The binder covers a patch of a bacterial aspartyl protease made of several strands, a short helix and neighboring loops, with a nonpolar center and polar or charged edges. It is a 63-residue minibinder that lays two helices across this surface. All structures and binding effects described here, however plausible, are computed and have not been measured.

Target sequence: MGMTNVQLKIKNPQDPKQEYEGRFLVDSGATYTVVPADILKRLGIKPQREEEFSLADGSIIKRKVGSALYEFEGKESAAPILFGEKGDSLLLGAFTLEALGLTLNPLSRTLHQAILRM

Starting binder: SELEEIYEEGKDIAFDIMIRKLKEVMRRVGSFEERHRLYQELMKIYLETLKRLREIYEELKAQ

Predicted structure:
């Protein structure tokens, strides 16, 4: 009921002709947008750092992070992107929402803060 | 090559700085409109930095 999906295009900032369009589940509680690594590798997007995340059960995982261009309704902005595992959902995270100006302001969510609890 | 390694390192450094600043904005700035403006500026600076790094690399590589 509170699920929101948006159609977005991601591109390689170093070669914007390499693009992928998909339906992303909006999750403003996630810091990073997440896309399966195989898709990002196919686009030529390279990981640029590794980051540790704490899961709710206290376990620690490591994931690669890079950058991507995002296009939504004619607007384009860069934002970080997290290399997910094969089969992961496409998640649209806080950094990308903030960069594109996509907020639930028109959707009544102006003060939802992205919390780094990962 | 050594030139390519320097170029790649420069991109990684720029990325690390950008990530740190994005997290700082998220922590310190409560207004969504202000965060949006600052995120756009930071990503713009980052992309310009990448463009300049590539231009320098290509110039030196062509020597």
């Amino acid at each position: 009921m509170g699920m929101t999906n948006v159609q977005l295009k991601i591109k390689n900032p170093q070669d914007p002709k390499q693009e992928y369009e998909g339906r992303f589940l909006v999750d403003s509680g996630a810091t990073y947008t997440v896309v399966p690594a195989d898709i990002l590798k196919r686009l030529g997007i390279k990981p640029q750092r590794e980051e540790e995340f704490s899961l709710a059960d206290g376990s620690i995982i490591k994931r690669k992070v890079g950058s991507a261009l995002y296009e939504f309704e004619g607007k384009e902005s860069a934002a970080p992107i997290l290399f997910g595992e094969k089969g992961d959902s496409l998640l649209l995270g806080a950094f990308t929402l903030e960069a594109l100006g996509l907020t639930l302001n028109p959707l009544s969510r102006t003060l939802h803060q992205a919390i780094l609890r990962m | 090559s050594e030139l390519e390694e320097i170029y790649e390192e420069g991109k990684d450094i720029a990325f690390d700085i950008m990530i740190r600043k994005l997290k700082e904005v998220m922590r310190r700035v409560g207004s969504f409109e202000e965060r949006h403006r600052l995120y756009q500026e930071l990503m713009k600076i980052y992309l310009e930095t990448l463009k300049r790094l590539r231009e320098i690399y290509e110039e030196l590589k062509a020597q």

Each variant makes one swap in the current lead, which at first is the starting binder.

Q: R35H replaces the binder's Arg35, which sits in helix 2 and forms a salt bridge with target Glu98. Is weaker binding to be expected?

A: Yes, much weaker binding is predicted, and the swap is dropped. The variant cannot be placed reliably on the target. Histidine is shorter and mostly uncharged, so it probably cannot maintain the salt bridge.

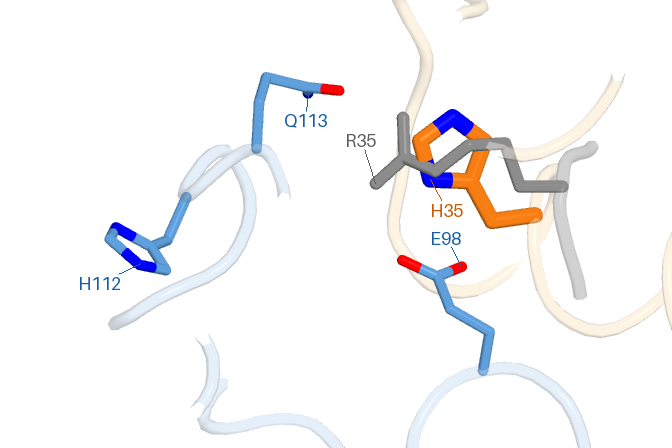
R35H is overlaid on the earlier pose near target Glu98, with the old side chain gray, the new one orange and target residues blue. Each close-up shows one of several predicted models, with close polar atoms joined by dashes; the description keeps to bonds found in a majority of the models.

Q: I19V trims the binder's Ile19, a helix 1 residue resting on target Arg49 and Pro80. Should it be considered a gain-of-binding variant?

A: Yes, it is predicted to gain binding and becomes the current lead. Valine keeps only the Arg49 contact, while binder Phe15 replaces binder Met18 against target Pro80. The smaller side chain may let the helix settle differently.

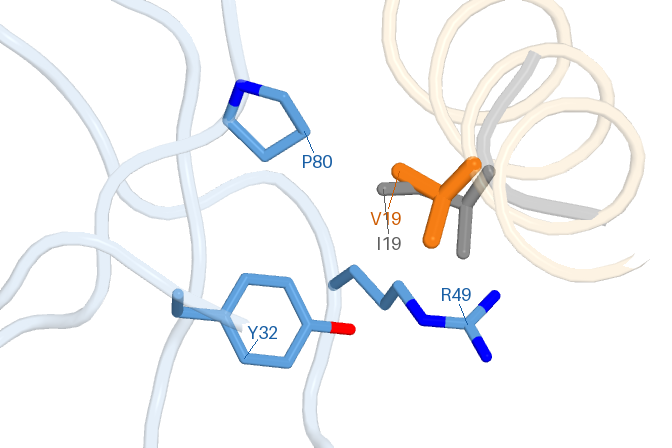
I19V is shown with target Tyr32, Arg49 and Pro80.

Q: Y46S removes the ring of binder Tyr46, which hydrogen-bonds from helix 2 to target Gln48 and Ser67 and lies against the latter. Does binding go up, down or stay flat?

A: Sharply down, by prediction, so tyrosine stays. No dependable bound arrangement emerges. Serine retains a hydroxyl but is probably too short to reach the same partners.

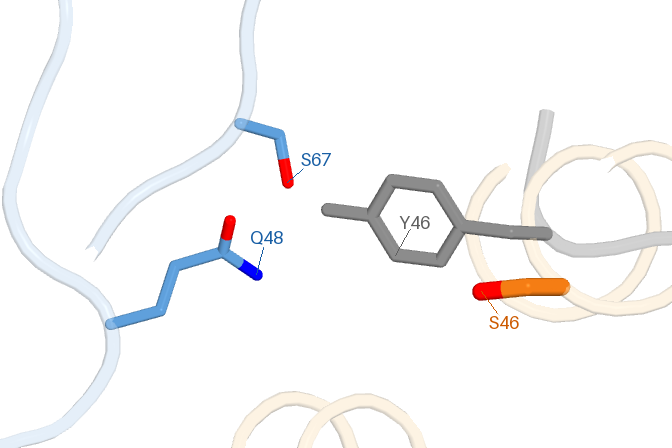
Y46S is shown with target Gln48 and Ser67.

Q: D12E lengthens binder Asp12, which touches target Gln48 from helix 1. What's the binding verdict?

A: Unfavorable: weaker binding is predicted, and aspartate stays. Glutamate only grazes target Gln48 and Arg49, and binder Tyr46 loses its hydrogen bond to Gln48. Since the charge is unchanged, the extra length is the likely problem.

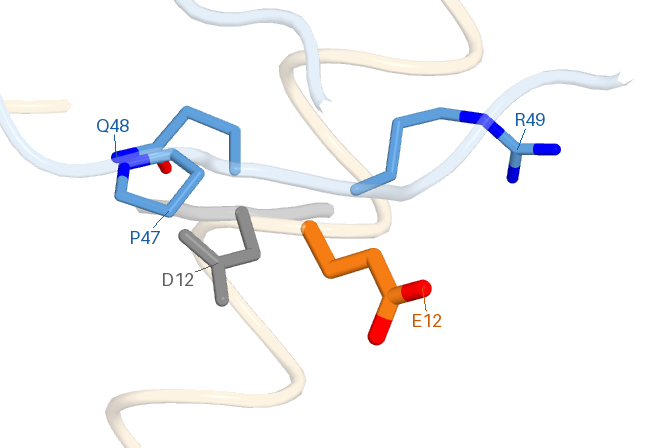
D12E is shown with target Pro47, Gln48 and Arg49.

Q: Binder Glu33, in helix 2, leans on target Ile115. If E33R went in, would the complex be more or less stable?

A: More stable, as modelled, making this the current lead. Arginine still meets Ile115, while distant binder Asp12 gains a hydrogen bond to target Gln48 and a salt bridge to target Arg49. The local contacts do not explain the gain.

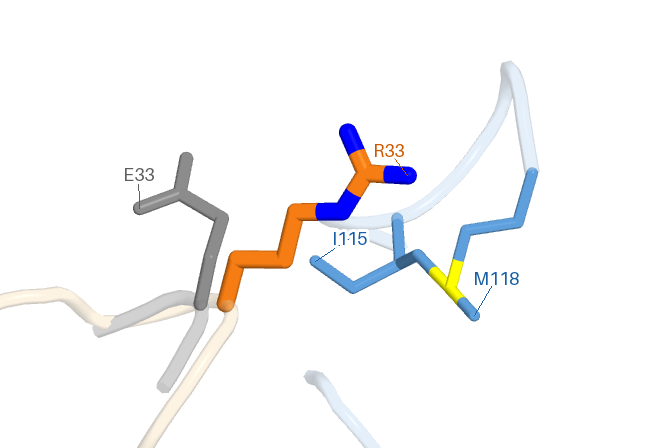
E33R is shown with target Ile115 and Met118.

Q: Y39F takes the hydroxyl off binder Tyr39, in helix 2, which covers Phe95, Glu98 and Ala99 on the target's helix. Is this variant expected to bind less well than the current lead?

A: No, comparable binding is predicted, and the lead is unchanged. Phenylalanine covers the same residues, suggesting that the hydroxyl adds little.

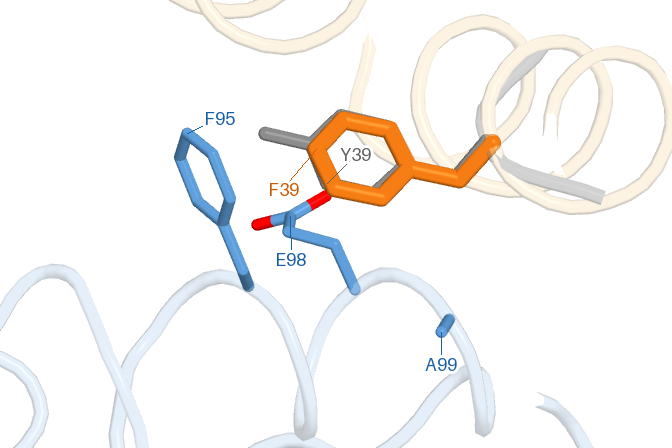
Y39F is shown with target Phe95, Glu98 and Ala99.

Q: R33L puts leucine in place of binder Arg33, which touches target Ile115. Is this a gain-of-binding variant?

A: No, a large loss is predicted, so arginine stays. With no trustworthy model of the complex, contacts cannot explain it. Glutamate and arginine both do better, so this position may need a polar, water-compatible side chain despite its nonpolar neighbor.

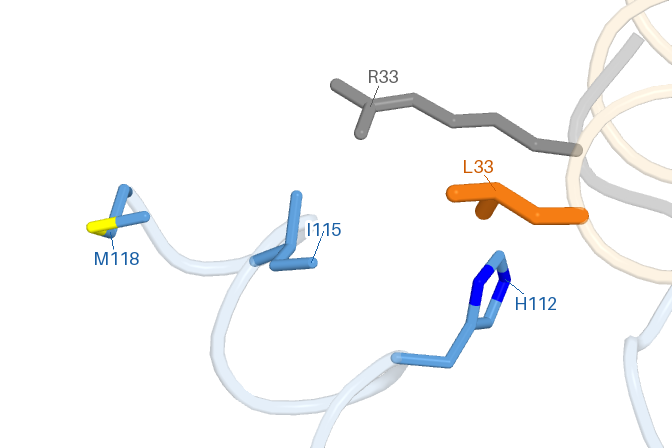
R33L is shown with target His112, Ile115 and Met118.

Q: L22Q puts an amide at binder Leu22, which nestles from helix 1 against target Pro80 and Phe95. Is binding up, down or flat?

A: Far down in the prediction, and leucine stays. Glutamine keeps Phe95 and hydrogen-bonds to the backbone of target Ala78, but leaves Pro80. That bond probably cannot repay the lost packing and the cost of burying an amide.

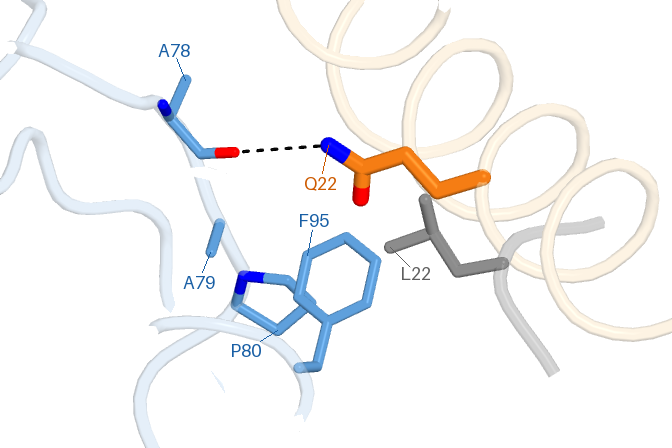
L22Q is shown with target Ala78, Pro80 and Phe95.

Q: M43S shrinks binder Met43, a helix 2 residue lying across target Ala78, Ala79 and Pro80. What's the verdict on binding?

A: Favorable: stronger binding is predicted, and this becomes the current lead. Serine sits against target Ser77 and Ala78, hydrogen-bonding to Ser77 and the Ala78 backbone. Binder Lys11 also gains a hydrogen bond to target Gln14. A small hydroxyl side chain seems to suit the strand's available polar groups.

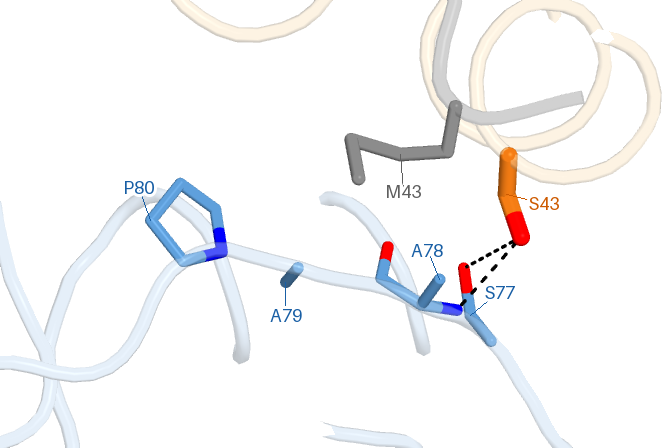
M43S is shown with target Ser77, Ala78, Ala79 and Pro80.

Q: If Y39I replaced the binder ring that rests on target Phe95, Glu98 and Ala99, would the complex be more or less stable?

A: About equally stable, by computation, so tyrosine stays. Isoleucine loses Phe95 but keeps the others, and binder Met26 reaches target Glu98. Nonpolar bulk appears sufficient here, with or without a ring.

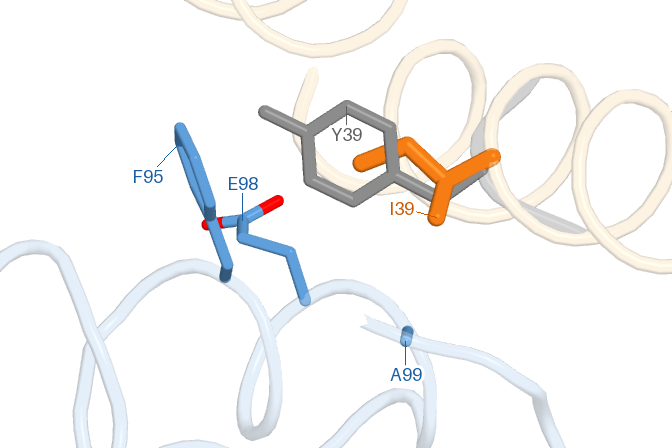
Y39I is shown with target Phe95, Glu98 and Ala99.

Q: K11L replaces binder Lys11, in helix 1, which touches and hydrogen-bonds to target Gln14. Would one expect it to bind less well?

A: No, similar binding is expected, and the lead stands. Leucine gives up Gln14, but its backbone hydrogen-bonds to target Gln48. Either the new bond compensates or the old one was perhaps worth little.

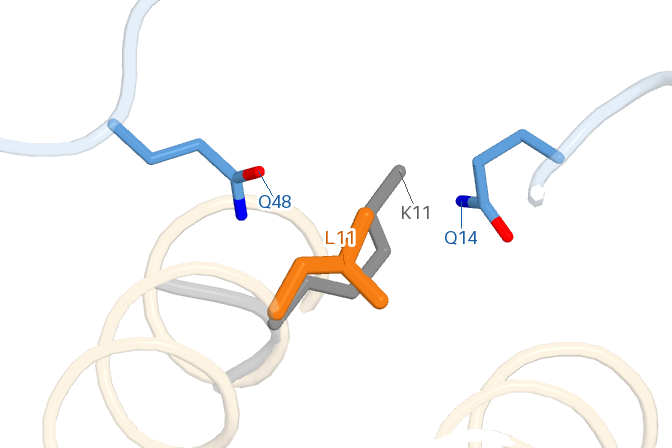
K11L is shown with target Gln14 and Gln48.

Q: S43F puts a ring at binder Ser43, the hydrogen-bond partner of target Ser77 and the Ala78 backbone. Should it count as a gain of binding?

A: No, it is predicted to lose heavily, and serine stays. Phenylalanine touches target Ser67, Ala78, Ala79 and Pro80 but cannot make serine's hydrogen bonds. As with methionine, broader nonpolar contact seems to be worth less here than a compact polar fit.

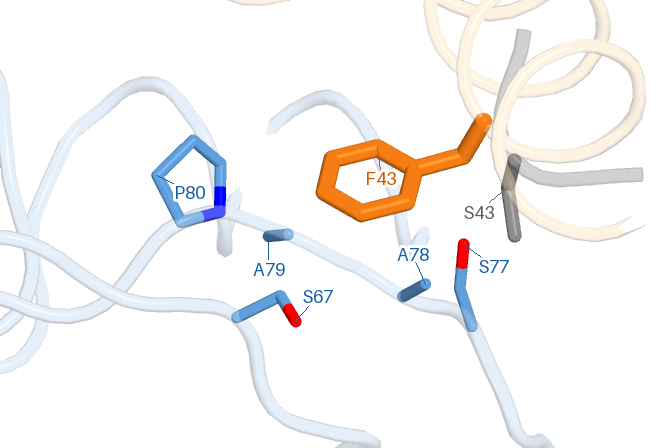
S43F is shown with target Ser67, Ser77, Ala78 and Pro80.

Q: L22Y enlarges binder Leu22, which contacts target Pro80 and Phe95. Does binding move up, move down or stay flat?

A: Flat, as computed, so leucine stays. Tyrosine keeps both contacts, adds target Ala79 and Ala99, and hydrogen-bonds to the target's Ala78 backbone. Glutamine makes that bond too, which suggests that nonpolar packing is what matters at this position.

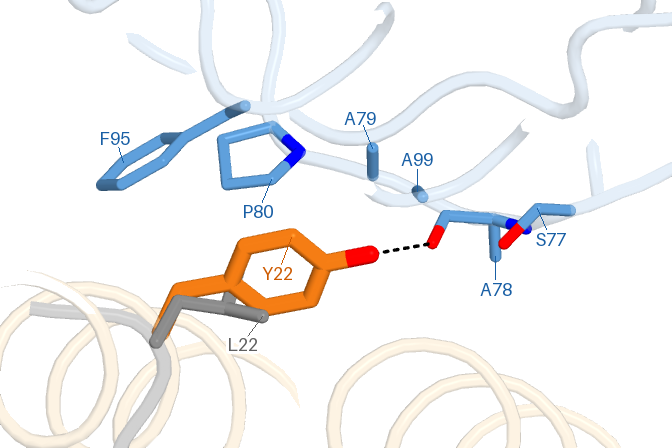
L22Y is shown with target Ala78, Ala79, Pro80, Phe95 and Ala99.

Q: L47M changes binder Leu47, which rests on target Leu69 and Ala78 from helix 2. What's the binding verdict?

A: Indifferent: no real change is predicted, and the swap is not kept. Methionine holds both contacts and also reaches target Pro13. Its greater flexibility may offset the added contact.

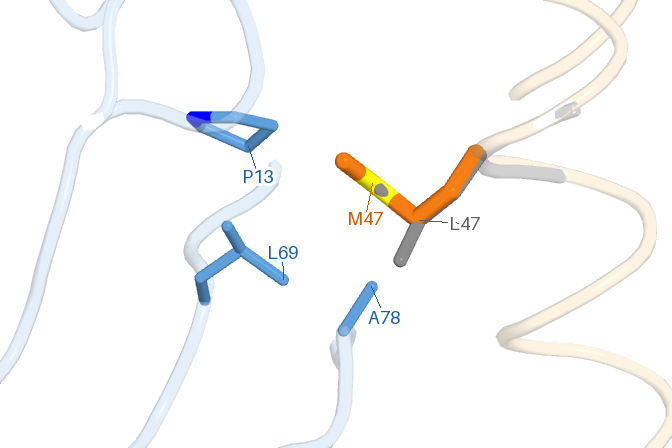
L47M is shown with target Pro13, Leu69 and Ala78.

Q: Binder Phe32, in helix 2, touches target Glu98, Gly101, Thr103 and Ile115. With F32R, would the complex be more or less stable?

A: About equally stable in the model, and phenylalanine stays. Arginine retains only Thr103, while binder Tyr46 regains its hydrogen bond to target Gln48. The ring may contribute less than its contacts suggest.

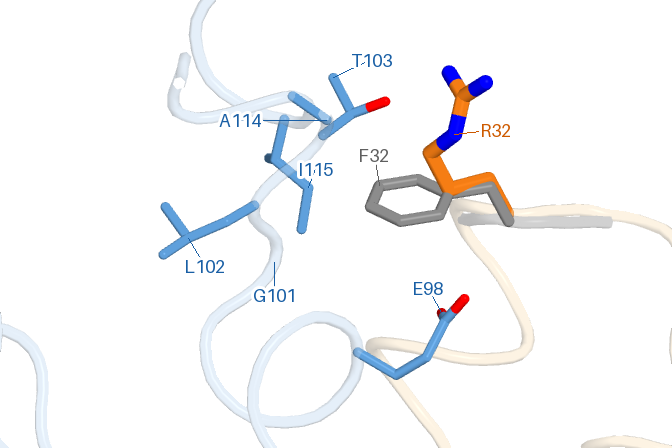
F32R is shown with target Glu98, Gly101, Thr103 and Ile115.

Q: F15S replaces binder Phe15, whose ring spreads from helix 1 over target Gln48, Arg49, Val65, Gly66, Ser67 and Pro80. Would this variant be expected to bind less well?

A: Yes, far weaker binding is predicted, so phenylalanine stays. Serine keeps only Gln48 from that group and hydrogen-bonds to target Gln14. Binder Glu8 and Asp12 form salt bridges with target Lys46, but these apparently cannot replace the ring's broad packing.

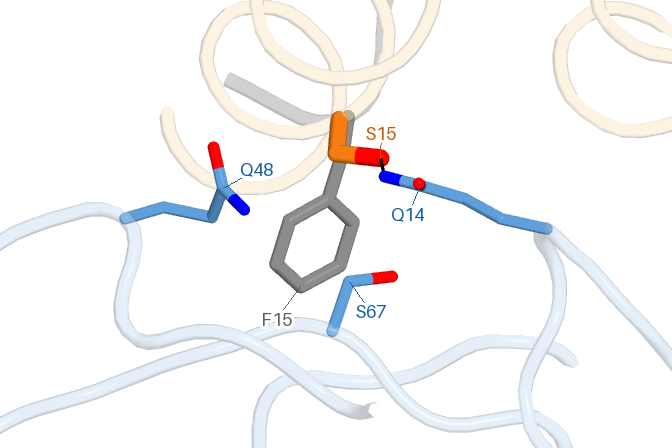
F15S is shown with target Gln14, Gln48 and Ser67, the old binder overlaid on the new pose.

The best design of the series carries I19V, E33R and M43S, and is predicted to bind far better than the start, with a confidently modelled interface.

Its sequence: SELEEIYEEGKDIAFDIMVRKLKEVMRRVGSFRERHRLYQELSKIYLETLKRLREIYEELKAQ

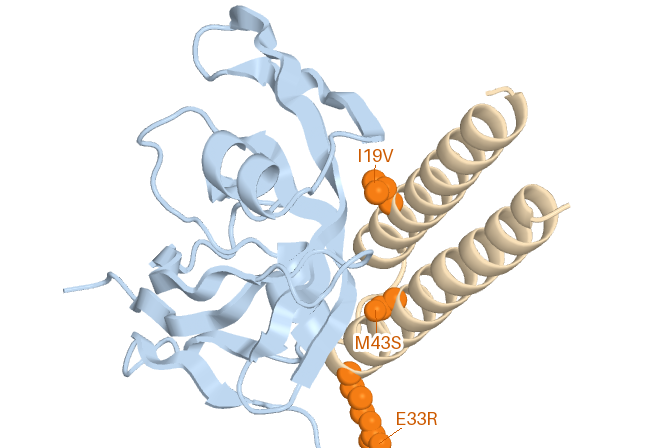
The whole complex is shown with the target pale blue, the binder pale orange and the side chains changed by I19V, E33R and M43S as orange spheres.

For this target, the predictions favor a binder that combines nonpolar packing with well-placed polar contacts. On binder helix 1, they favor the ring of Phe15 over the target's strands and leucine or tyrosine at position 22 against target Pro80 and Phe95. Shorter side chains do better nearby, with valine preferred to isoleucine at 19 and aspartate to glutamate at 12.

On binder helix 2, they favor Arg35 paired with target Glu98, Tyr46 reaching target Ser67, Ser43 bonded to target Ser77 and the Ala78 backbone, and arginine at 33. Binder positions 11, 32, 39 and 47 tolerate the swaps tried. The predictions argue against serine at 15 or 46, glutamine at 22, leucine at 33, histidine at 35 and nonpolar bulk at 43, even where such a swap brings a new hydrogen bond or wider contact.